Reading a nanobody interface on a molybdopterin synthase sulfur carrier subunit

A loop tyrosine, with a broad ring and a hydrogen-bonding tip, marks a site on the molybdopterin synthase sulfur carrier subunit from Euryarchaeota. The same site includes hydrophobic strand residues, a polar loop and an arginine on a helix. The binder is a nanobody of 116 residues. All structures here are predictions, and each verdict on binding is computed from them rather than measured.

Target sequence: MKITIICYARFRDIFGEETPVDLPESASILDAVRNLASTAGSDAELLLNSEGLIQEYVMMVYQGTRILPAEAGSITLTDGETITLFPPVSGG

Starting nanobody: QLQLVESGGGLVQAGGSMRLSCAASGSIIGGLMGWHRQAPGKQRELVAAIIDDQTDYDDSVKGRFTISRDNTKNTVYLQMNSLKVEDTAVYYCARIVGQLLKLDYWGQGTQVTVSS

Here is the predicted structure of the unmutated complex.
């Protein structure tokens, strides 16, 4: 199954604007983000906490609408779908 | 189905300013909204994007353009300052669903012409 992760702002510069990822069928959004993080070295901590969960400050968009990081594990992806990541607003 | 109507385009001298508006037929809350442009003979390109209070800009417009939204009016704005002839294009408002060139909701566009 092929998914595209789209990154905006600072995440674009760190993780790439559009990154294809290969996942097992019925993989979740959390699985997609973990896959991206697995190739990011020390930058992985910008996406995942020490428990392998998406940092609460990461803004996520699925099907054009914001979702919460806590929902990512319960949302199953289908082939050709996308997930969009934005970093938090820094210090105002 | 969400409908988008752009306005505010026209003719402006280089160095001038212009504000574009995009009125949506329904709520834009939680939506990833963007302004795109297409110059003659070129591909449509993303100019600016906004979701909630997070924004992103193409490098060619950083520091000159500002995207904003008014959720109570279901409207997205593009403030364009220090305009250049190279900014001449048709500007399109869209709700961004996925890959940058595969958008489900487009407006009809508004022409911006920057003269020297």
């Amino acid at each position: 199954m092929k998914i595209t992760i789209i990154c905006y702002a600072r995440f674009r510069d760190i993780f790439g604007e559009e990154t294809p990822v290969d996942l097992p069928e019925s993989a979740s959004i959390l699985d997609a983000v973990r896959n991206l993080a697995s190739t990011a070295g020390s930058d992985a901590e910008l996406l995942l906490n020490s428990e392998g969960l998406i940092q609460e400050y990461v803004m996520m968009v699925y099907q054009g609408t914001r979702i919460l990081p806590a929902e990512a594990g319960s949302i199953t992806l289908t082939d050709g779908e996308t997930i969009t990541l934005f970093p938090p607003v820094s210090g105002g | 189905q969400l409908q988008l109507v752009e306005s505010g385009g026209g003719l402006v001298q280089a160095g001038g300013s212009m504000r574009l508006s995009c009125a949506a037929s329904g709520s834009i809350i939680g939506g990833l909204m963007g302004w795109h442009r297409q110059a003659p003979g070129k591909q449509r390109e993303l100019v600016a994007a906004i979701i909630d209070d997070q924004t992103d800009y193409d490098d060619s417009v950083k520091g000159r353009f500002t995207i904003s939204r008014d959720n109570t009016k279901n409207t997205v704005y593009l403030q364009m300052n220090s305009l250049k002839v190279e900014d001449t294009a048709v500007y399109y408002c869209a709700r961004i669903v996925g890959q940058l060139l595969k958008l489900d909701y487009w407006g009809q566009g508004t022409q911006v012409t920057v003269s020297s």

Numbering runs sequentially along each chain and follows no antibody scheme. In the starting model, the nanobody's CDR1 and CDR3 loops meet the target loop from Gln63 to Arg66, while CDR2 lies across target Met59, Phe86 and Tyr8 and reaches Arg12. Each round makes one mutation in the nanobody, starting from the best design so far, and is judged against that design.

Round 1. Q: Gly31 in CDR1 only grazes target Gly64. What does Gly31Ile do? A: It is predicted to be beneficial, and it is carried forward. Ile31 still only grazes Gly64, but nanobody Arg95 moves its hydrogen bond from the backbone of target Gly64 to that of Gln63, and now rests against Gly64. The gain may be indirect, with a branched residue restraining a loop that glycine leaves flexible.

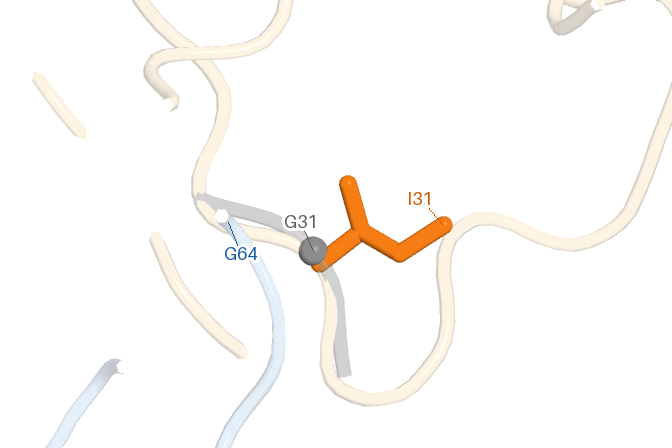
Gly31Ile beside target Gly64, with the old side chain in gray, the new one in orange and target residues in blue. Here and below, any dashes link polar atoms that lie close in one sampled model; a bond that most other predictions lack is treated as absent in the text.

Round 2. Q: Arg95 in CDR3 lies against target Gly64 and hydrogen-bonds to Thr65 and the backbone of Gln63. How does the charge reversal Arg95Glu fare? A: The calculation strongly disfavors it, so Arg95 stays. The variant has no reliable modelled placement on the target. Glutamate is shorter and cannot donate hydrogen bonds as arginine does, which probably leaves it a poor partner for this loop.

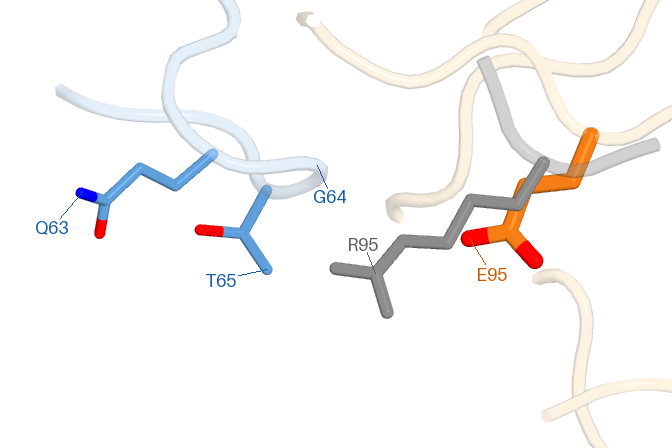
Arg95Glu with target Gln63, Gly64 and Thr65.

Round 3. Q: Ile51 in CDR2 touches target Met59, Arg66 and Phe86. What follows when Ile51Val removes one carbon? A: The mutation is predicted to stabilize the complex and joins Ile31 in the best design so far. Val51 keeps Met59 and Phe86 and trades Arg66 for target Val61, while nanobody Leu32 loses contact with target Tyr8. The shorter side chain may settle more comfortably into this hydrophobic patch.

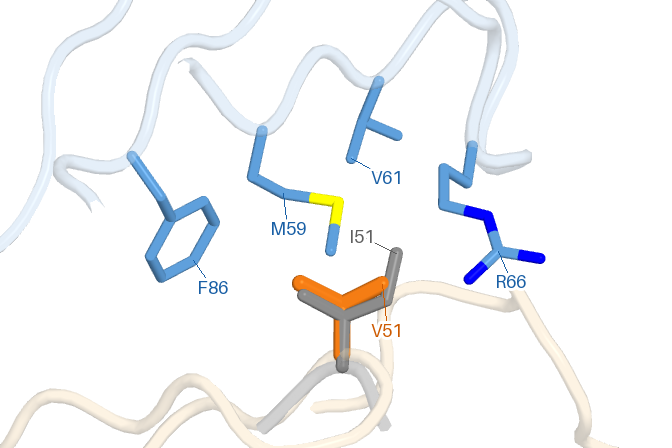
Ile51Val among target Met59, Val61, Arg66 and Phe86.

Round 4. Q: Asp56 in CDR2 sits against target Tyr8 and Ala9, hydrogen-bonds to the Ala9 backbone and forms a salt bridge with Arg12. What is the effect of Asp56Gly? A: It is expected to hurt badly and is dropped. The prediction no longer settles on a convincing complex. Without a side chain, glycine can supply neither the charge pair nor the carboxylate's hydrogen bond, which suggests that these help anchor CDR2.

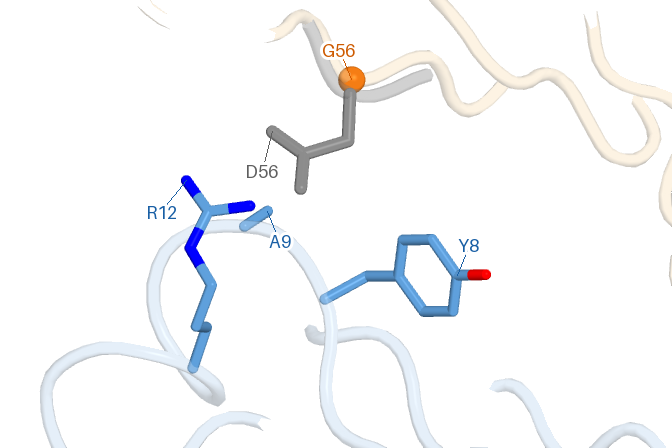
Asp56Gly laid onto the earlier design's pose, with target Tyr8, Ala9 and Arg12.

Round 5. Q: Gln54 in CDR2 rests on target Met59, Phe86 and Val89. How does Gln54Trp suit these hydrophobic neighbours? A: It is computed to be highly unfavorable and is not kept. Trp54 retains all three, reaches target Pro88 and hydrogen-bonds to the backbone of Pro87, while nanobody Gln99 leaves target Thr4. These contacts do not explain so large a penalty, though the bulky indole may be hard to accommodate.

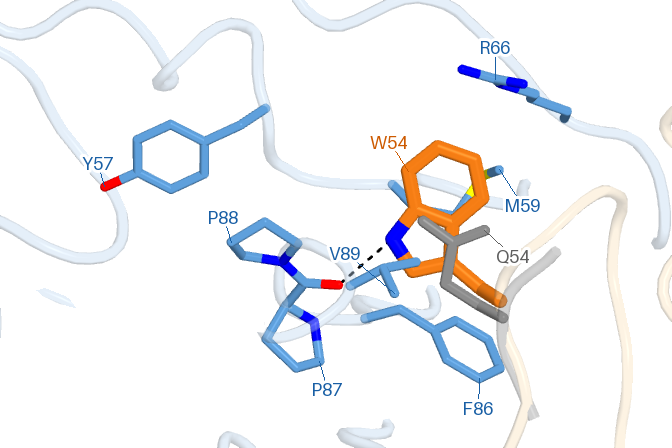
Gln54Trp with target residues including Met59, Phe86, Pro87, Pro88 and Val89.

Round 6. Q: Gly98 in CDR3 makes only faint contact with target Ile6 and Thr82. Does Gly98His change the picture? A: The mutation is predicted to be neutral, and glycine remains. His98 leans on both residues, but nanobody Gln99 loses its contact with target Thr4. The gain and the loss may roughly cancel.

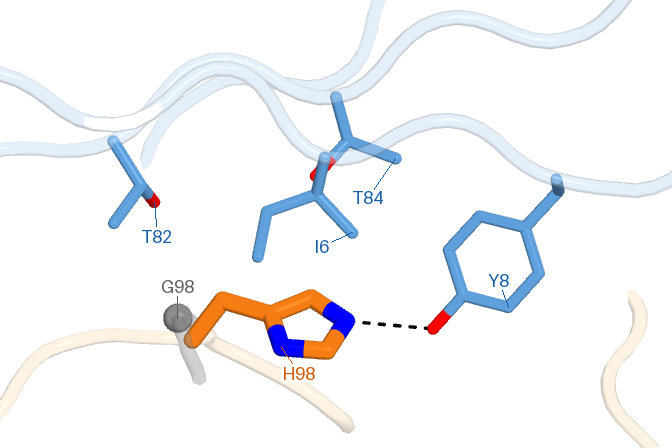
Gly98His near target Ile6, Tyr8, Thr82 and Thr84.

Round 7. Q: With Gly98 still just brushing target Ile6 and Thr82, what about Gly98Tyr? A: This one is predicted to be deleterious and is set aside. Tyr98 contacts both residues and hydrogen-bonds to target Tyr8, but nanobody Arg95 no longer rests on target Gly64, nor Gln99 on Thr4. A ring larger than histidine's may disturb the rest of CDR3 enough to outweigh what it adds.

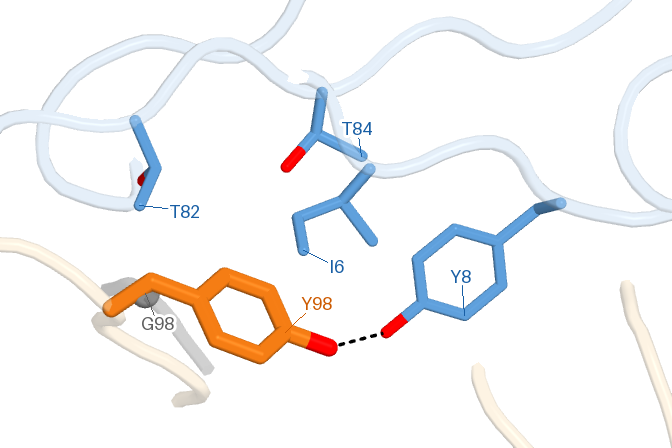
Gly98Tyr near target Ile6, Tyr8, Thr82 and Thr84.

Round 8. Q: Nanobody Arg95 spans target Gln63, Gly64 and Thr65. What happens with a small polar residue there, in Arg95Ser? A: The mutation is predicted to destabilize the complex severely, and arginine is retained. No dependable binding arrangement emerges. Serine can donate a hydrogen bond, but it is probably much too short to reach arginine's partners.

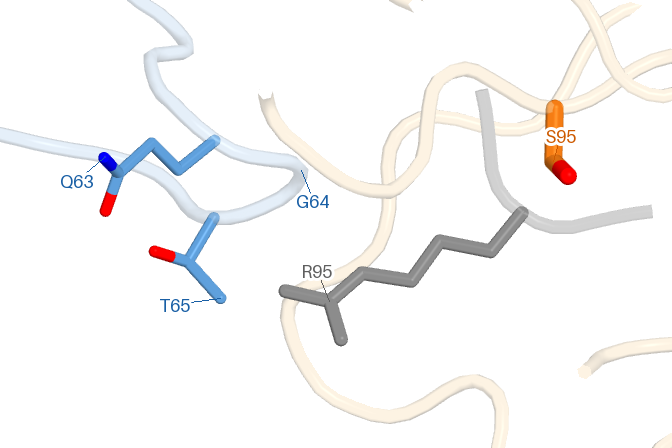
Arg95Ser with target Gln63, Gly64 and Thr65.

Round 9. Q: Leu100 in CDR3 has only a glancing contact with target Glu18. How does the more polar Leu100Asn compare? A: It is computed to make little difference, so leucine stays. Asn100 has no consistent partner on the target, although its neighbour Gln99 gains a hydrogen bond to Glu18. Position 100 seems to bear little of the load.

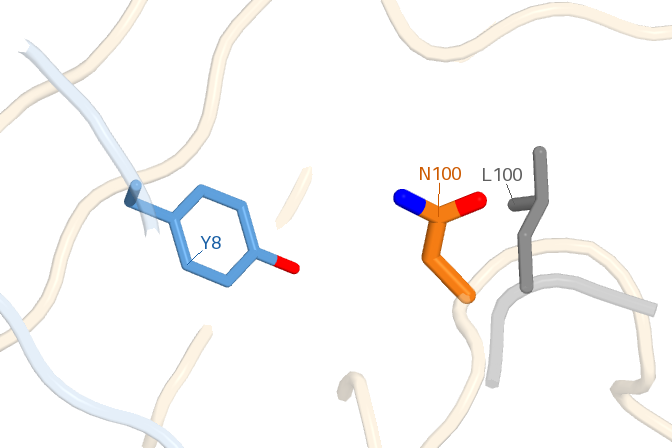
Leu100Asn shown with target Tyr8.

Round 10. Q: Nanobody Asp56 engages target Tyr8, Ala9 and Arg12. What does a flexible hydrophobic side chain do in its place, in Asp56Met? A: It is strongly disfavored by the calculation and is discarded. The model cannot place this variant with confidence. Methionine could in principle lie against a tyrosine ring, but it offers Arg12 no opposite charge, so simply filling the space appears insufficient.

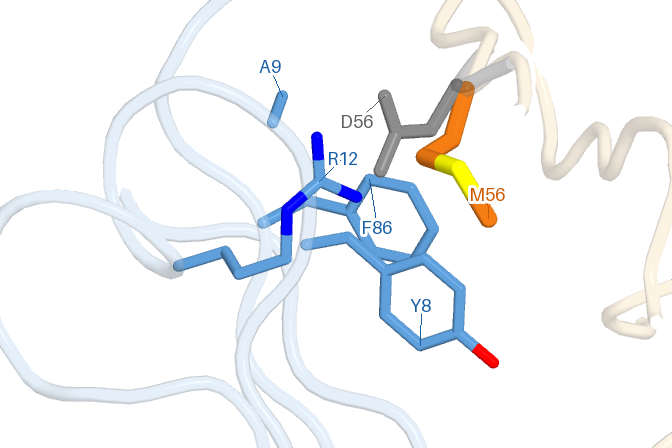
Asp56Met laid onto the earlier design's pose, with target Tyr8, Ala9, Arg12 and Phe86.

Round 11. Q: Asp56 touches target Tyr8 and Ala9, and its carboxylate pairs with Arg12 and the Ala9 backbone. What comes of Asp56Glu, with the same charge and one more carbon? A: It is predicted to be highly deleterious, and aspartate stays. Glu56 keeps the salt bridge, the hydrogen bond and the Tyr8 contact, but no longer nestles against Ala9. Nanobody Arg95 also loses its contact with target Gly64, and Gln99 with Thr4. The longer side chain may keep its polar bonds only by shifting the nanobody, so length seems to matter along with charge.

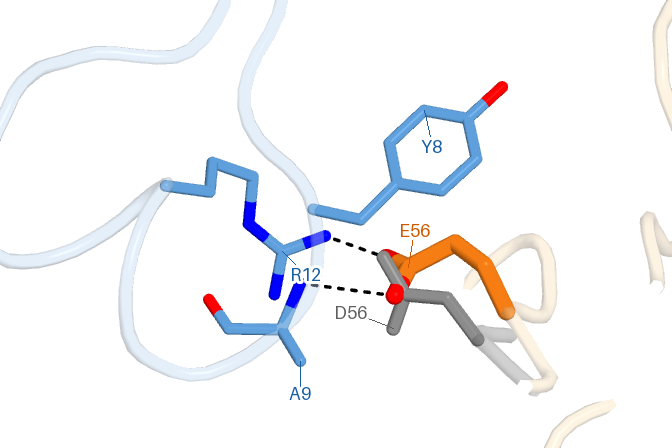
Asp56Glu with target Tyr8, Ala9 and Arg12.

Round 12. Q: Nanobody Arg95 lies along target Gly64 between its hydrogen bonds to Gln63 and Thr65. How does the purely aliphatic Arg95Leu perform? A: It is expected to hurt greatly and is not adopted. Leu95 makes no lasting contact with the target, and new contacts from nanobody Leu32 to target Tyr8 and from Gln99 to target Glu18 do not compensate. Taken with glutamate and serine, this suggests that the position needs both reach and hydrogen-bond donors.

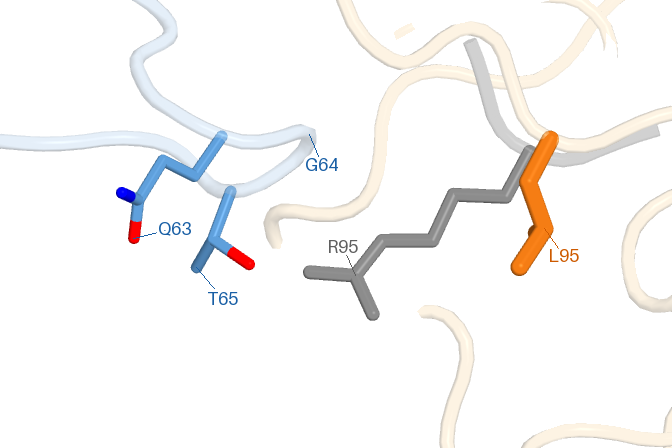
Arg95Leu with target Gln63, Gly64 and Thr65.

Round 13. Q: Gln99 in CDR3 rests against target Thr4. What results from shortening it with Gln99Ser? A: The calculation finds it neutral, leaving the best design so far unchanged. Ser99 only skims target Ile6, Glu18 and Thr82. The Thr4 contact thus looks dispensable, and its loss is unlikely to explain the penalties in earlier rounds.

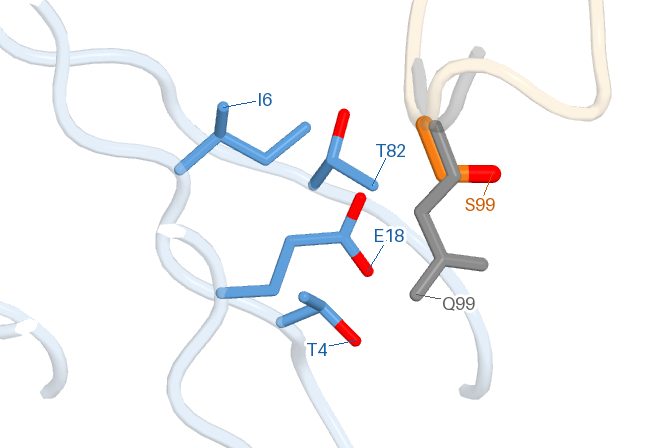
Gln99Ser with target Thr4, Ile6, Glu18 and Thr82.

Round 14. Q: Thr55 in CDR2 lightly brushes target Ala9 and Phe86. What does removing its methyl group by Thr55Ser do? A: It is expected neither to help nor to hurt, and threonine remains. Ser55 has the same faint contacts, so the methyl group probably contributes little. Nanobody Leu100 gains contacts with target Tyr8 and Glu17, with no evident benefit.

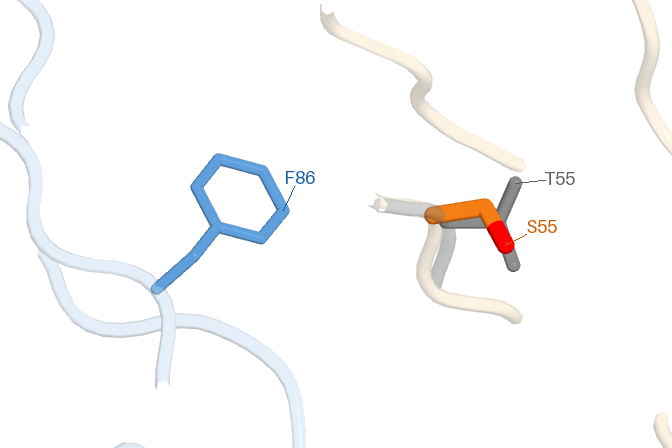
Thr55Ser beside target Phe86.

Round 15. Q: Gly30 in CDR1 shares a backbone-to-backbone hydrogen bond with target Arg66. How does Gly30Tyr fare? A: It is computed to be unfavorable, so glycine is kept. Tyr30 preserves the bond and also leans on Arg66, so the contacts do not account for the result. One possibility is that the loop takes a shape here that is easier for glycine.

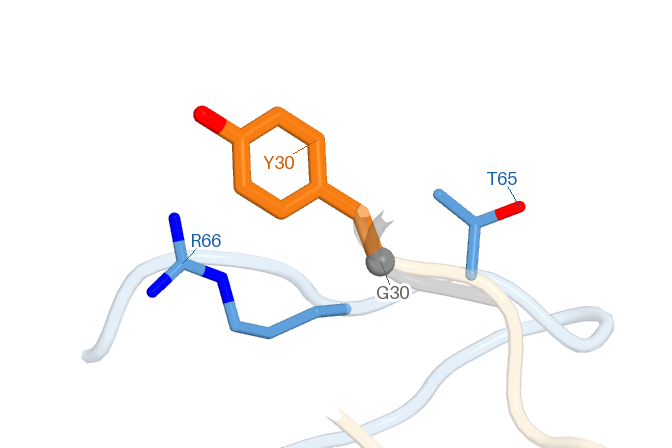
Gly30Tyr with target Thr65 and Arg66.

Round 16. Q: Nanobody Gln54 lies over target Met59, Phe86 and Val89. What is the effect of Gln54Ser? A: The calculation favors it, and it becomes part of the best design so far. Ser54 keeps Met59 and Phe86 and gives up Val89. Since serine ranks above glutamine and tryptophan far below it, this spot may have limited room, although the contacts alone do not show that.

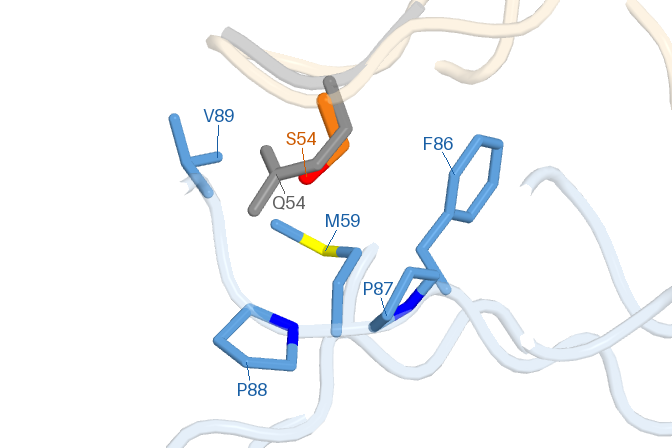
Gln54Ser with target Met59, Phe86, Pro87, Pro88 and Val89.

The best design overall combines Gly31Ile, Ile51Val and Gln54Ser. It is computed to be far more favorable than the start, and its interface is predicted with confidence. In this model, Ile31 rests against target Thr65.

Final nanobody: QLQLVESGGGLVQAGGSMRLSCAASGSIIGILMGWHRQAPGKQRELVAAIVDDSTDYDDSVKGRFTISRDNTKNTVYLQMNSLKVEDTAVYYCARIVGQLLKLDYWGQGTQVTVSS

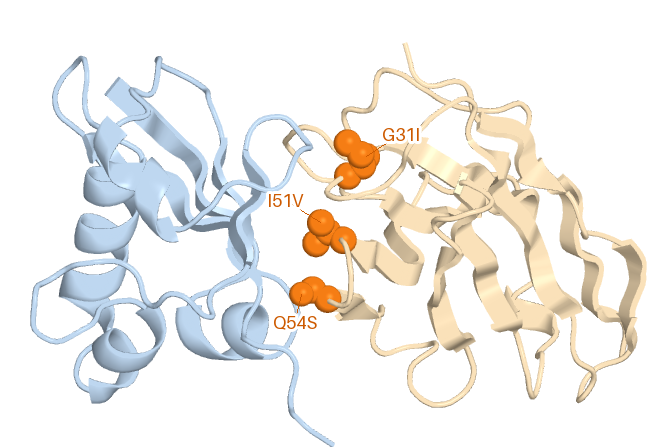
The whole final complex, with the target in pale blue, the nanobody in pale orange and the side chains that differ from the start as orange spheres.

For this target, the predictions favor a binder with two specific polar anchors. One is aspartate at position 56, which pairs with target Arg12 and the Ala9 backbone beside Tyr8; even glutamate is a poor substitute. The other is arginine at 95, long enough to hydrogen-bond to target Gln63 and Thr65, where acidic, small and aliphatic replacements are all strongly disfavored. The model also shows backbone bonds from nanobody Gly30 and Leu32 to target Arg66 and Gly64, and a salt bridge from nanobody Asp52 to Arg66, though no round isolates their worth.

Over the target's hydrophobic patch of Met59, Val61 and Phe86, the predictions favor compact side chains, with valine at binder position 51 and serine at 54. In CDR1 they prefer isoleucine to glycine at 31. Positions 55, 99 and 100 each tolerate the one replacement tried, and 98 accepts histidine. The calculations argue against tyrosine at 30 or 98 and especially tryptophan at 54, since each of these large rings adds contacts of its own yet is predicted to weaken the complex.